User: The target is the acyl carrier protein ScoB: MPAPLTLDGFRADLAEFLYQQPDEVDLEENPLYAGLDSLRIVTLIERWRETGADVSFIELAECTSFDQWWQLLSARQGGAGHVTA
The starting nanobody is: EVQLVESGGGLVQPGGSLTLSCAASGFLSDNDPLAWYRQAPGKKRELVAGILENDFTEYADSVKGRFTISRDNAKNSVYLQMNSLRAEDTAVYYCAAVRLDYLLGRAIYYWGQGTLVTVSS

Predicted starting complex, target first:
């Protein structure tokens, strides 16, 4: 089984699609203001599903920051479904 | 500008099947996500199924294996095949189009008027 997605891996994945270095990724930024379109978001979802983190496009589209994306993804890597903190 | 019209709802017995259709008109990209939502009386509207770019699909856990979403871009239409229906599937079903608004930083939803599905013996 592939290794779980780490915060560093999450930053690296975002950096790739934002054309940034991982340390330049602002987790407080709105993903749409950062320039992610629906195709890139779907591509990231497919990649993250391979790590065991199953999130929906709709759940991500309703978030207003990358930190909220990370919260959803990290909660899903524990084997539970959607979990409210 | 975007208009969505659902059809195909009705009364069906438990274990039965229905196909819902949604015709979209107005300015809508072939790549805009399309989805089916449902709302049972006294409950919040919930996502049932979505179809995104590259025909990527997603489903609520409660309908996986029973419902199938599909898209016909030539007809500007989206469909929901519902099999093995249960009483808890009774709801008004809504078609939705989702457009990402990069100026507002949020998803914008366009909704149809809904079509009622009743599953009763």
């Amino acid at each position: 089984m592939p290794a779980p997605l780490t915060l560093d891996g999450f930053r690296a994945d975002l950096a790739e699609f934002l054309y940034q270095q991982p340390d330049e990724v602002d987790l407080e930024e709105n993903p749409l203001y950062a320039g992610l379109d629906s195709l890139r978001i779907v591509t990231l979802i497919e990649r993250w599903r391979e790590t065991g983190a199953d999130v929906s496009f709709i759940e991500l589209a309703e978030c207003t920051s990358f930190d909220q994306w990370w919260q959803l993804l990290s909660a899903r890597q524990g084997g539970a479904g959607h979990v409210t903190a | 500008e975007v208009q969505l019209v659902e059809s195909g709802g009705g009364l069906v017995q438990p274990g039965g099947s229905l196909t819902l259709s949604c015709a979209a008109s107005g300015f809508l990209s072939d790549n805009d996500p399309l989805a089916w939502y449902r709302q049972a009386p006294g409950k919040k509207r919930e996502l049932v199924a979505g179809i995104l770019e590259n025909d990527f699909t997603e489903y609520a856990d409660s309908v996986k294996g029973r419902f199938t979403i599909s898209r016909d871009n030539a007809k500007n239409s989206v469909y929901l095949q519902m099999n093995s229906l249960r009483a808890e599937d009774t709801a008004v079903y809504y078609c939705a189009a989702v457009r990402l608004d990069y100026l507002l930083g949020r998803a914008i939803y366009y909704w149809g008027q809904g079509t009622l599905v009743t599953v009763s013996s």
How does it sit?

Model: It lies against a largely helical surface, with binder Pro33, Leu47, Leu52 and Leu100 around target Phe57 and Ile58. Numbering is sequential along each chain, not by an antibody scheme. All structures and binding changes here are computed, not measured.

User: Binder Thr57 grazes target Arg49, and Tyr109 hydrogen-bonds to target Glu62. With only T57S and Y109N, would binding remain the same?

Model: Yes, about the same is predicted, so the start remains the running best. Both contacts fade, perhaps offset by binder Glu58 pairing with target Arg49 and Val98 meeting target Ile58.

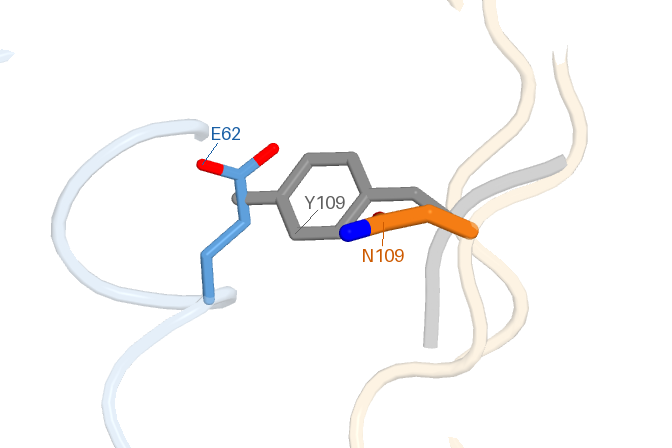
Y109N near target Glu62, with the old side chain gray, the new orange and target residues blue. Throughout, dashed lines are the polar contacts of just the one model drawn; some don't hold up in repeat predictions, and the text doesn't count them.

User: Binder Leu52 touches target Phe57, Tyr102 covers target Leu32, Leu36 and Asp37, and Arg106 grazes that Leu32. What affinity change is expected for L52W, Y102W and R106D?

Model: None to speak of. Trp52 adds target Ile58 while Trp102 loosens, possibly cancelling out; Asp106 stays peripheral.

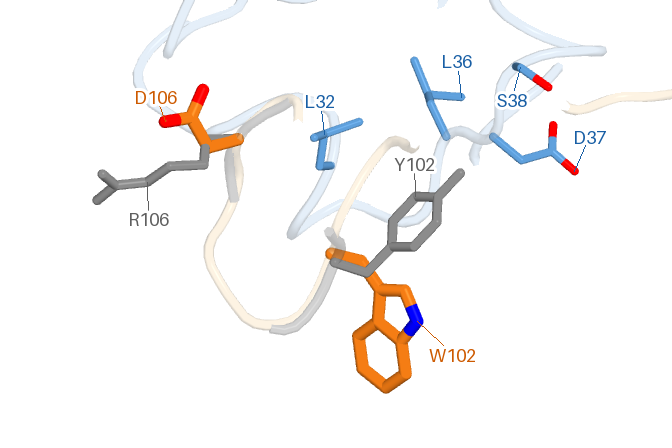
Y102W and R106D near target Leu32, Leu36 and Asp37.

User: Binder Phe56 lies against target Val42, Ile45, Glu46 and Arg49; Ala107 skims target Leu32 and Ala61. Assume F56V, Y102G and A107L. Does binding drop?

Model: Yes, it's predicted to drop. No reliable pose emerges, though losing two aromatic rings plausibly costs buried surface.

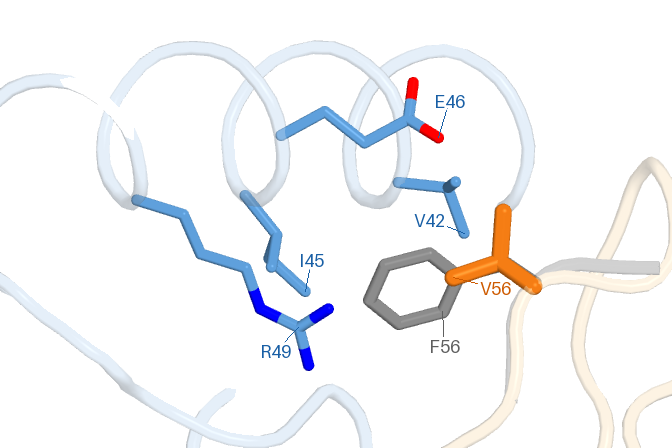
F56V overlaid on the earlier pose, near target Val42, Ile45, Glu46 and Arg49.

User: Binder Glu58 hydrogen-bonds to target Phe57's backbone; Asn54 and Arg106 merely brush the target. N54Y, E58S and R106F: keep, cut, or indifferent?

Model: Cut; predicted binding worsens. The pose is uncertain, but serine may be too short for that bond.

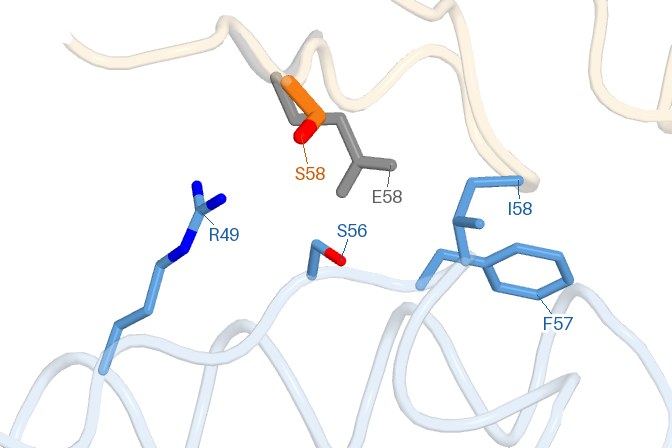
E58S overlaid on the earlier pose, near target Ser56 and Phe57.

User: Binder Leu103 grazes target Tyr33. With only F56Y and L103I, would binding remain the same?

Model: Yes, roughly, in the prediction. Tyr56 hydrogen-bonds to target Arg49 but loses some packing, perhaps an even trade. Ile103's backbone bonds to target Tyr33.

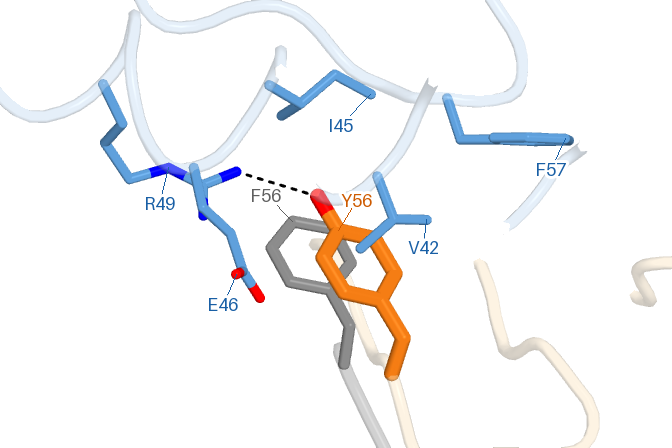
F56Y near target Val42 and Arg49.

User: Binder Asp101 skims target Leu32. What change is expected for D101N with L103R?

Model: Practically none. Both new residues only brush the target, probably too lightly for charge to matter.

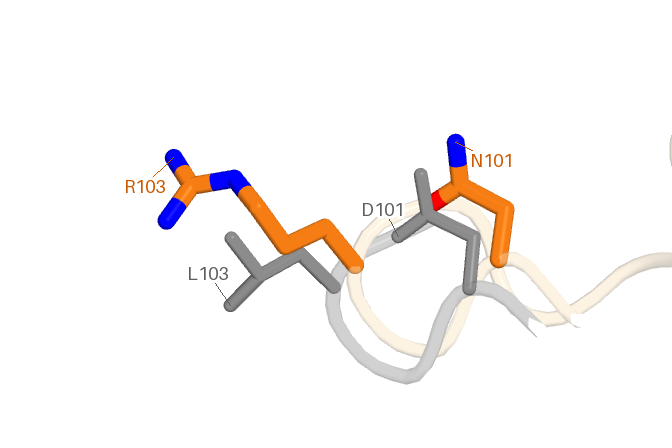
D101N and L103R, with no target residue close enough to draw.

User: Binder Asn31 grazes target Ser38, and Gly50 has no lasting contact. Given N31D and G50L, does binding drop?

Model: No, it's predicted to rise sharply, making this the running best. Asp31 hydrogen-bonds to target Ser38 despite the like charge of neighbouring Asp37, and Leu50 meets target Ile58. Binder Leu52, Glu58 and Val98 also gain contacts. Either mutation could be responsible.

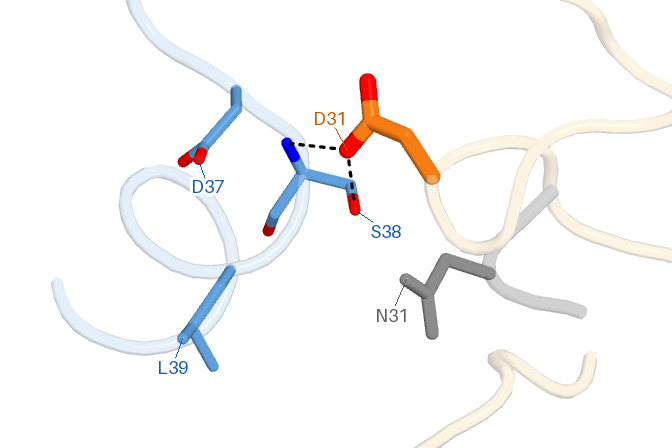
N31D near target Asp37, Ser38 and Leu39.

User: Binder Val98 now touches target Ile58, and Tyr102 target Leu32 and Asp37. Your call on V98W, Y102M and L103V?

Model: Cut; predicted binding is far worse, with no dependable pose. Tryptophan may overcrowd position 98, or the ring at 102 may be missed.

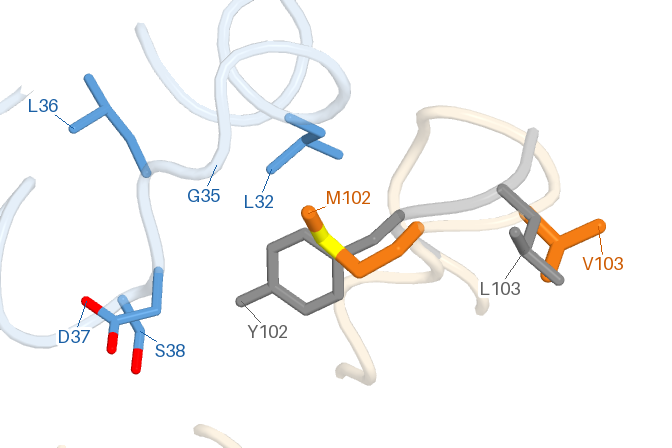
Y102M and L103V near target Leu32 and Asp37.

User: Binder Pro33 touches target Phe57, and Phe56 target Val42 and Glu46. Would P33L, F56Y and L103R leave binding the same?

Model: No, it's predicted to increase, and this becomes the running best. Leu33 spans target Phe57 and Ile58, Tyr56 bonds to target Arg49, and Arg103 stays marginal. The latter two mutations appeared in neutral variants, which suggests, without proving, that leucine's hydrophobic reach helps.

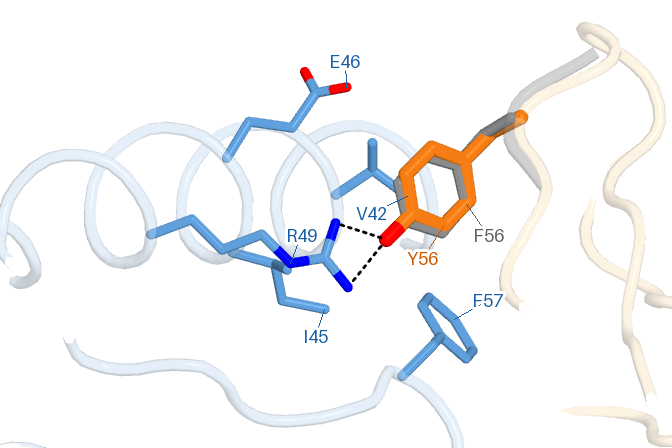
F56Y near target Val42, Glu46 and Arg49.

User: Binder Leu33 covers that hydrophobic pair, and Asn54 skims target Leu39. What change is expected for L33W and N54S?

Model: A large decrease. Ser54 makes no steady contact. Trp33 also reaches target Ala61, but binder Leu52 loses target Ser38 and Leu100 loses target Phe57, suggesting that the ring displaces its neighbours.

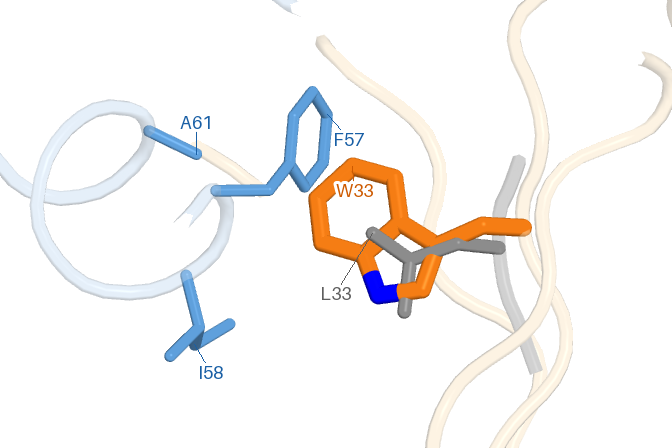
L33W near target Phe57, Ile58 and Ala61.

User: Binder Asp31 bonds to target Ser38, and Tyr109 to target Glu62. Assume D31R and Y109L. Does binding drop?

Model: Yes, a drop is predicted. Arg31 forms a salt bridge with target Asp37, apparently too little to repay the hydrogen bonds lost to target Ser38, Glu62 and Arg49.

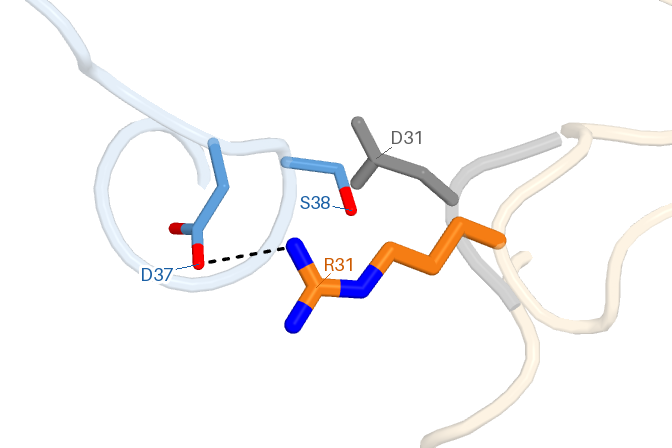
D31R near target Asp37 and Ser38.

User: Binder Val98 rests against target Ile58, and Ala107 grazes target Ala61. V98Y and A107I: keep, cut, or indifferent?

Model: Cut; modelled binding worsens. Tyr98 retains its partner and Ile107 meets target Ala61 and Glu62, so the contacts don't explain the loss.

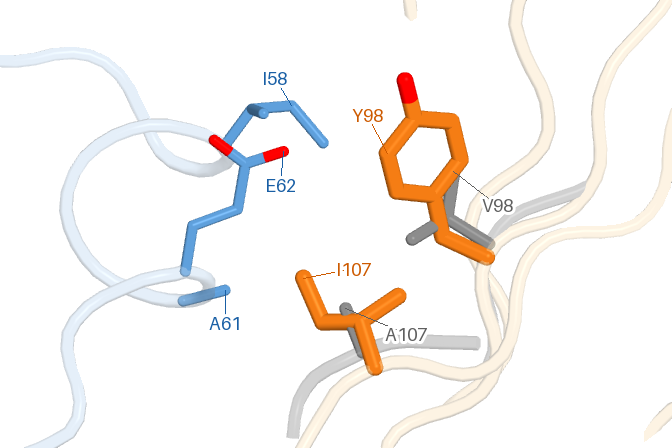
V98Y and A107I near target Ile58, Ala61 and Glu62.

User: Binder Leu50 touches target Ile58, and Tyr56 bonds to target Arg49. With only L50Q and Y56R, would binding hold?

Model: No, it's predicted to fall steeply. Arg56 pairs with target Glu46, but the Arg49 bond goes, as do binder Asp31's bonds to target Ser38. Gln50 sets a polar amide against hydrophobic target Ile58, likely another cost.

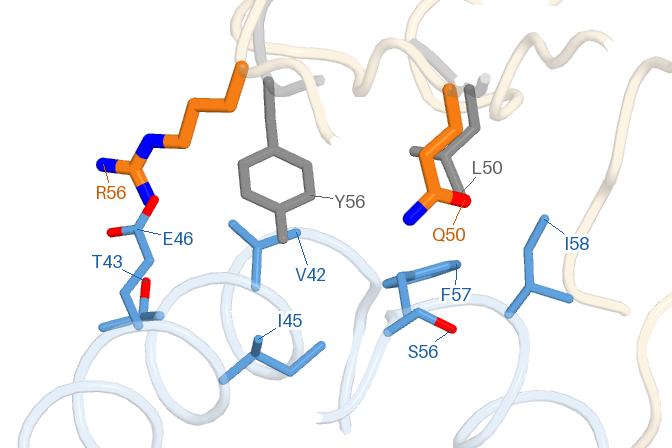
L50Q and Y56R near target Val42, Glu46 and Ile58.

User: Binder Leu50 meets target Ile58, and Leu52 target Ser38 and Phe57. What change is expected for L50G and L52M?

Model: An increase, giving a new running best. Gly50 gives up its contact, flexible Met52 adds target Val42, and binder Tyr56 gains target Ile45 and Phe57. With binder Leu33 already covering target Ile58, removing Leu50 may relieve crowding.

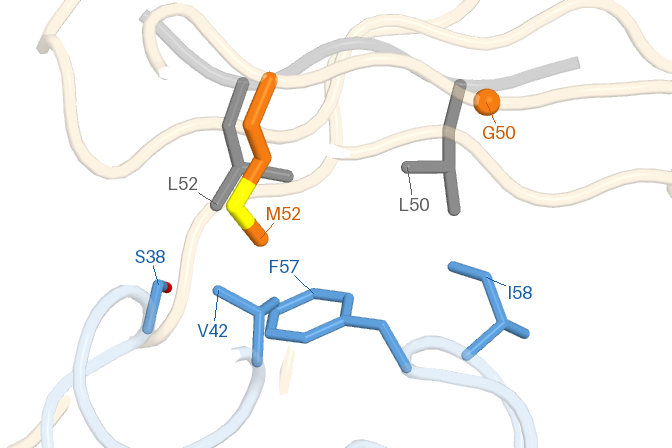
L50G and L52M near target Ser38, Val42, Phe57 and Ile58.

User: Binder Asp30 has no steady contact, while Asp31 bonds to target Ser38, and Tyr56 to target Arg49 and Phe57. Given D30E, D31N and Y56F, does binding drop?

Model: No, it's predicted to stay level. Glu30 remains free, Asn31 keeps a backbone bond to target Ser38, and Phe56 preserves the packing, so the ring probably matters more than its hydroxyl.

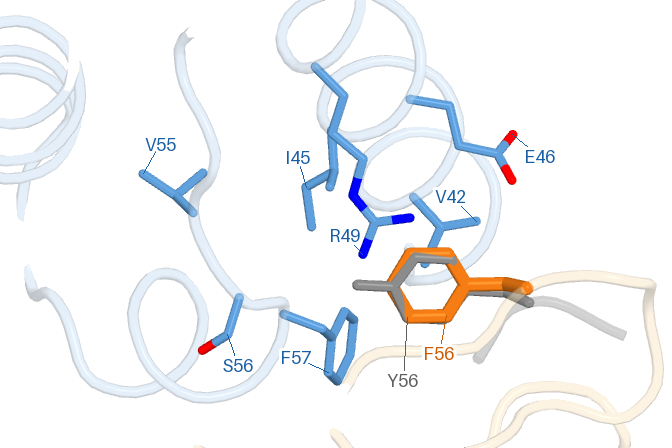
Y56F near target Val42, Ile45, Arg49 and Phe57.

User: Binder Asn54 brushes target Leu39 and Val42, and Tyr59 lacks a steady partner. Your call on D31S, N54D and Y59F?

Model: Indifferent; predicted binding is flat. Ser31's backbone still bonds to target Ser38, which may suffice, and the other two stay peripheral.

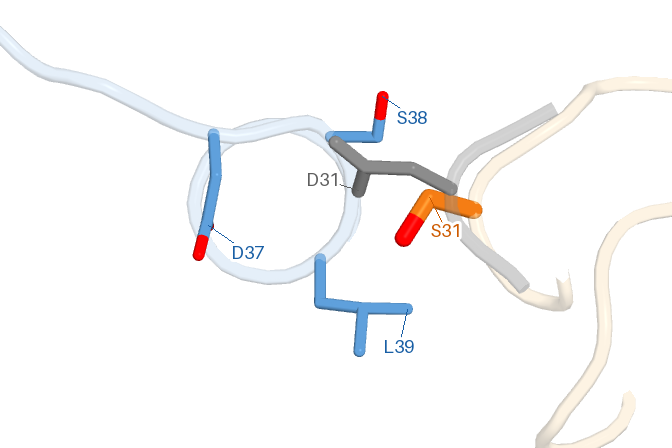
D31S near target Asp37, Ser38 and Leu39.

User: Binder Met52 touches target Ser38, Val42 and Phe57. With only M52L and N54S, would binding remain the same?

Model: Yes, about the same is predicted, though Leu52 misses target Val42 and Ser54 sits free. This hints that the earlier gain owed more to L50G than to methionine.

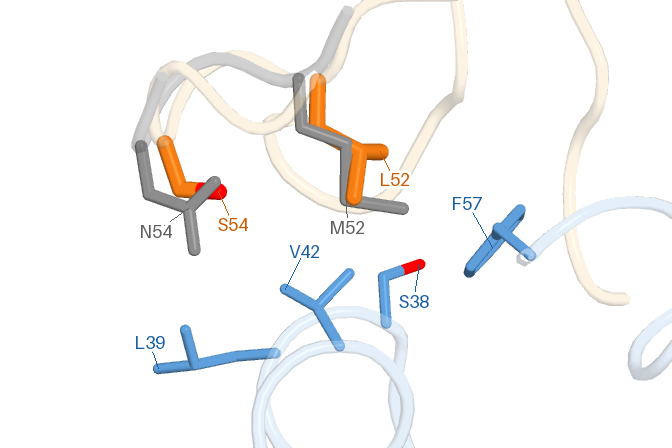
M52L and N54S near target Ser38, Leu39, Val42 and Phe57.

User: Binder Glu58 bonds to the backbone of target Phe57 and Ile58. What change is expected for E58H and Y59W?

Model: A decrease. His58 touches only target Ser56, Trp59 finds no partner, and binder Tyr56 loosens. A carboxylate likely suits those backbone amides better.

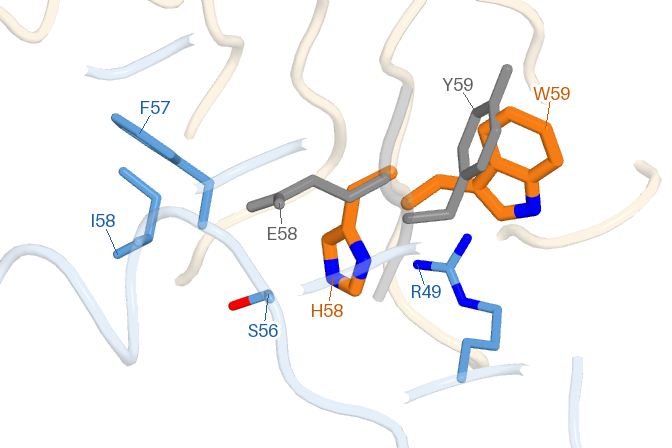
E58H and Y59W near target Ser56, Phe57 and Ile58.

User: Binder Tyr56 lies along the target helix bearing Val42, and Leu104's backbone bonds to target Tyr33. Assume Y56P and L104Q. Does binding drop?

Model: Yes, it's predicted to drop greatly. Gln104 keeps the backbone bond while Pro56 loses all steady contact, implicating the missing ring or proline's rigid backbone.

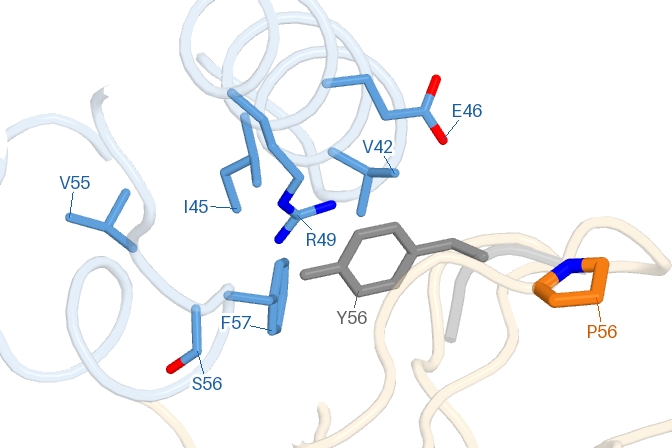
Y56P near target Val42, Ile45, Glu46 and Arg49.

User: Which design is best overall?

Model: The variant carrying N31D, P33L, L52M, F56Y and L103R, with glycine restored at 50. It is predicted to bind far better than the start, through a confidently modelled interface: EVQLVESGGGLVQPGGSLTLSCAASGFLSDDDLLAWYRQAPGKKRELVAGIMENDYTEYADSVKGRFTISRDNAKNSVYLQMNSLRAEDTAVYYCAAVRLDYRLGRAIYYWGQGTLVTVSS

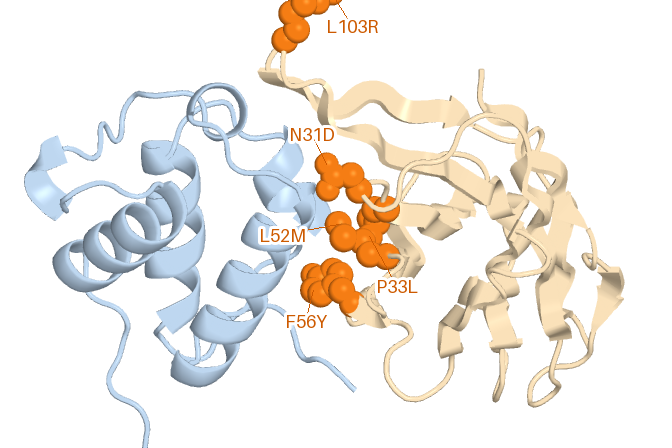
The final complex, target pale blue and binder pale orange, with side chains that differ from the start as orange spheres.

User: What does this target want from a binder?

Model: The predictions favor medium-sized hydrophobic side chains around target Phe57 and Ile58: binder Leu33, Leu47, Val98, Leu100, and methionine or leucine at 52. They also favor an aromatic ring at binder 56, glutamate at 58 to accept backbone hydrogen bonds, and a small polar residue at 31 beside target Ser38. Binder Tyr102 covers target Leu32, and variants without a ring there fare worse.

Because the mutations come in groups, individual blame is tentative. Still, the predictions argue against bulky aromatics at binder 33 or 98, arginine at 31, replacing Glu58, and removing the ring at 56.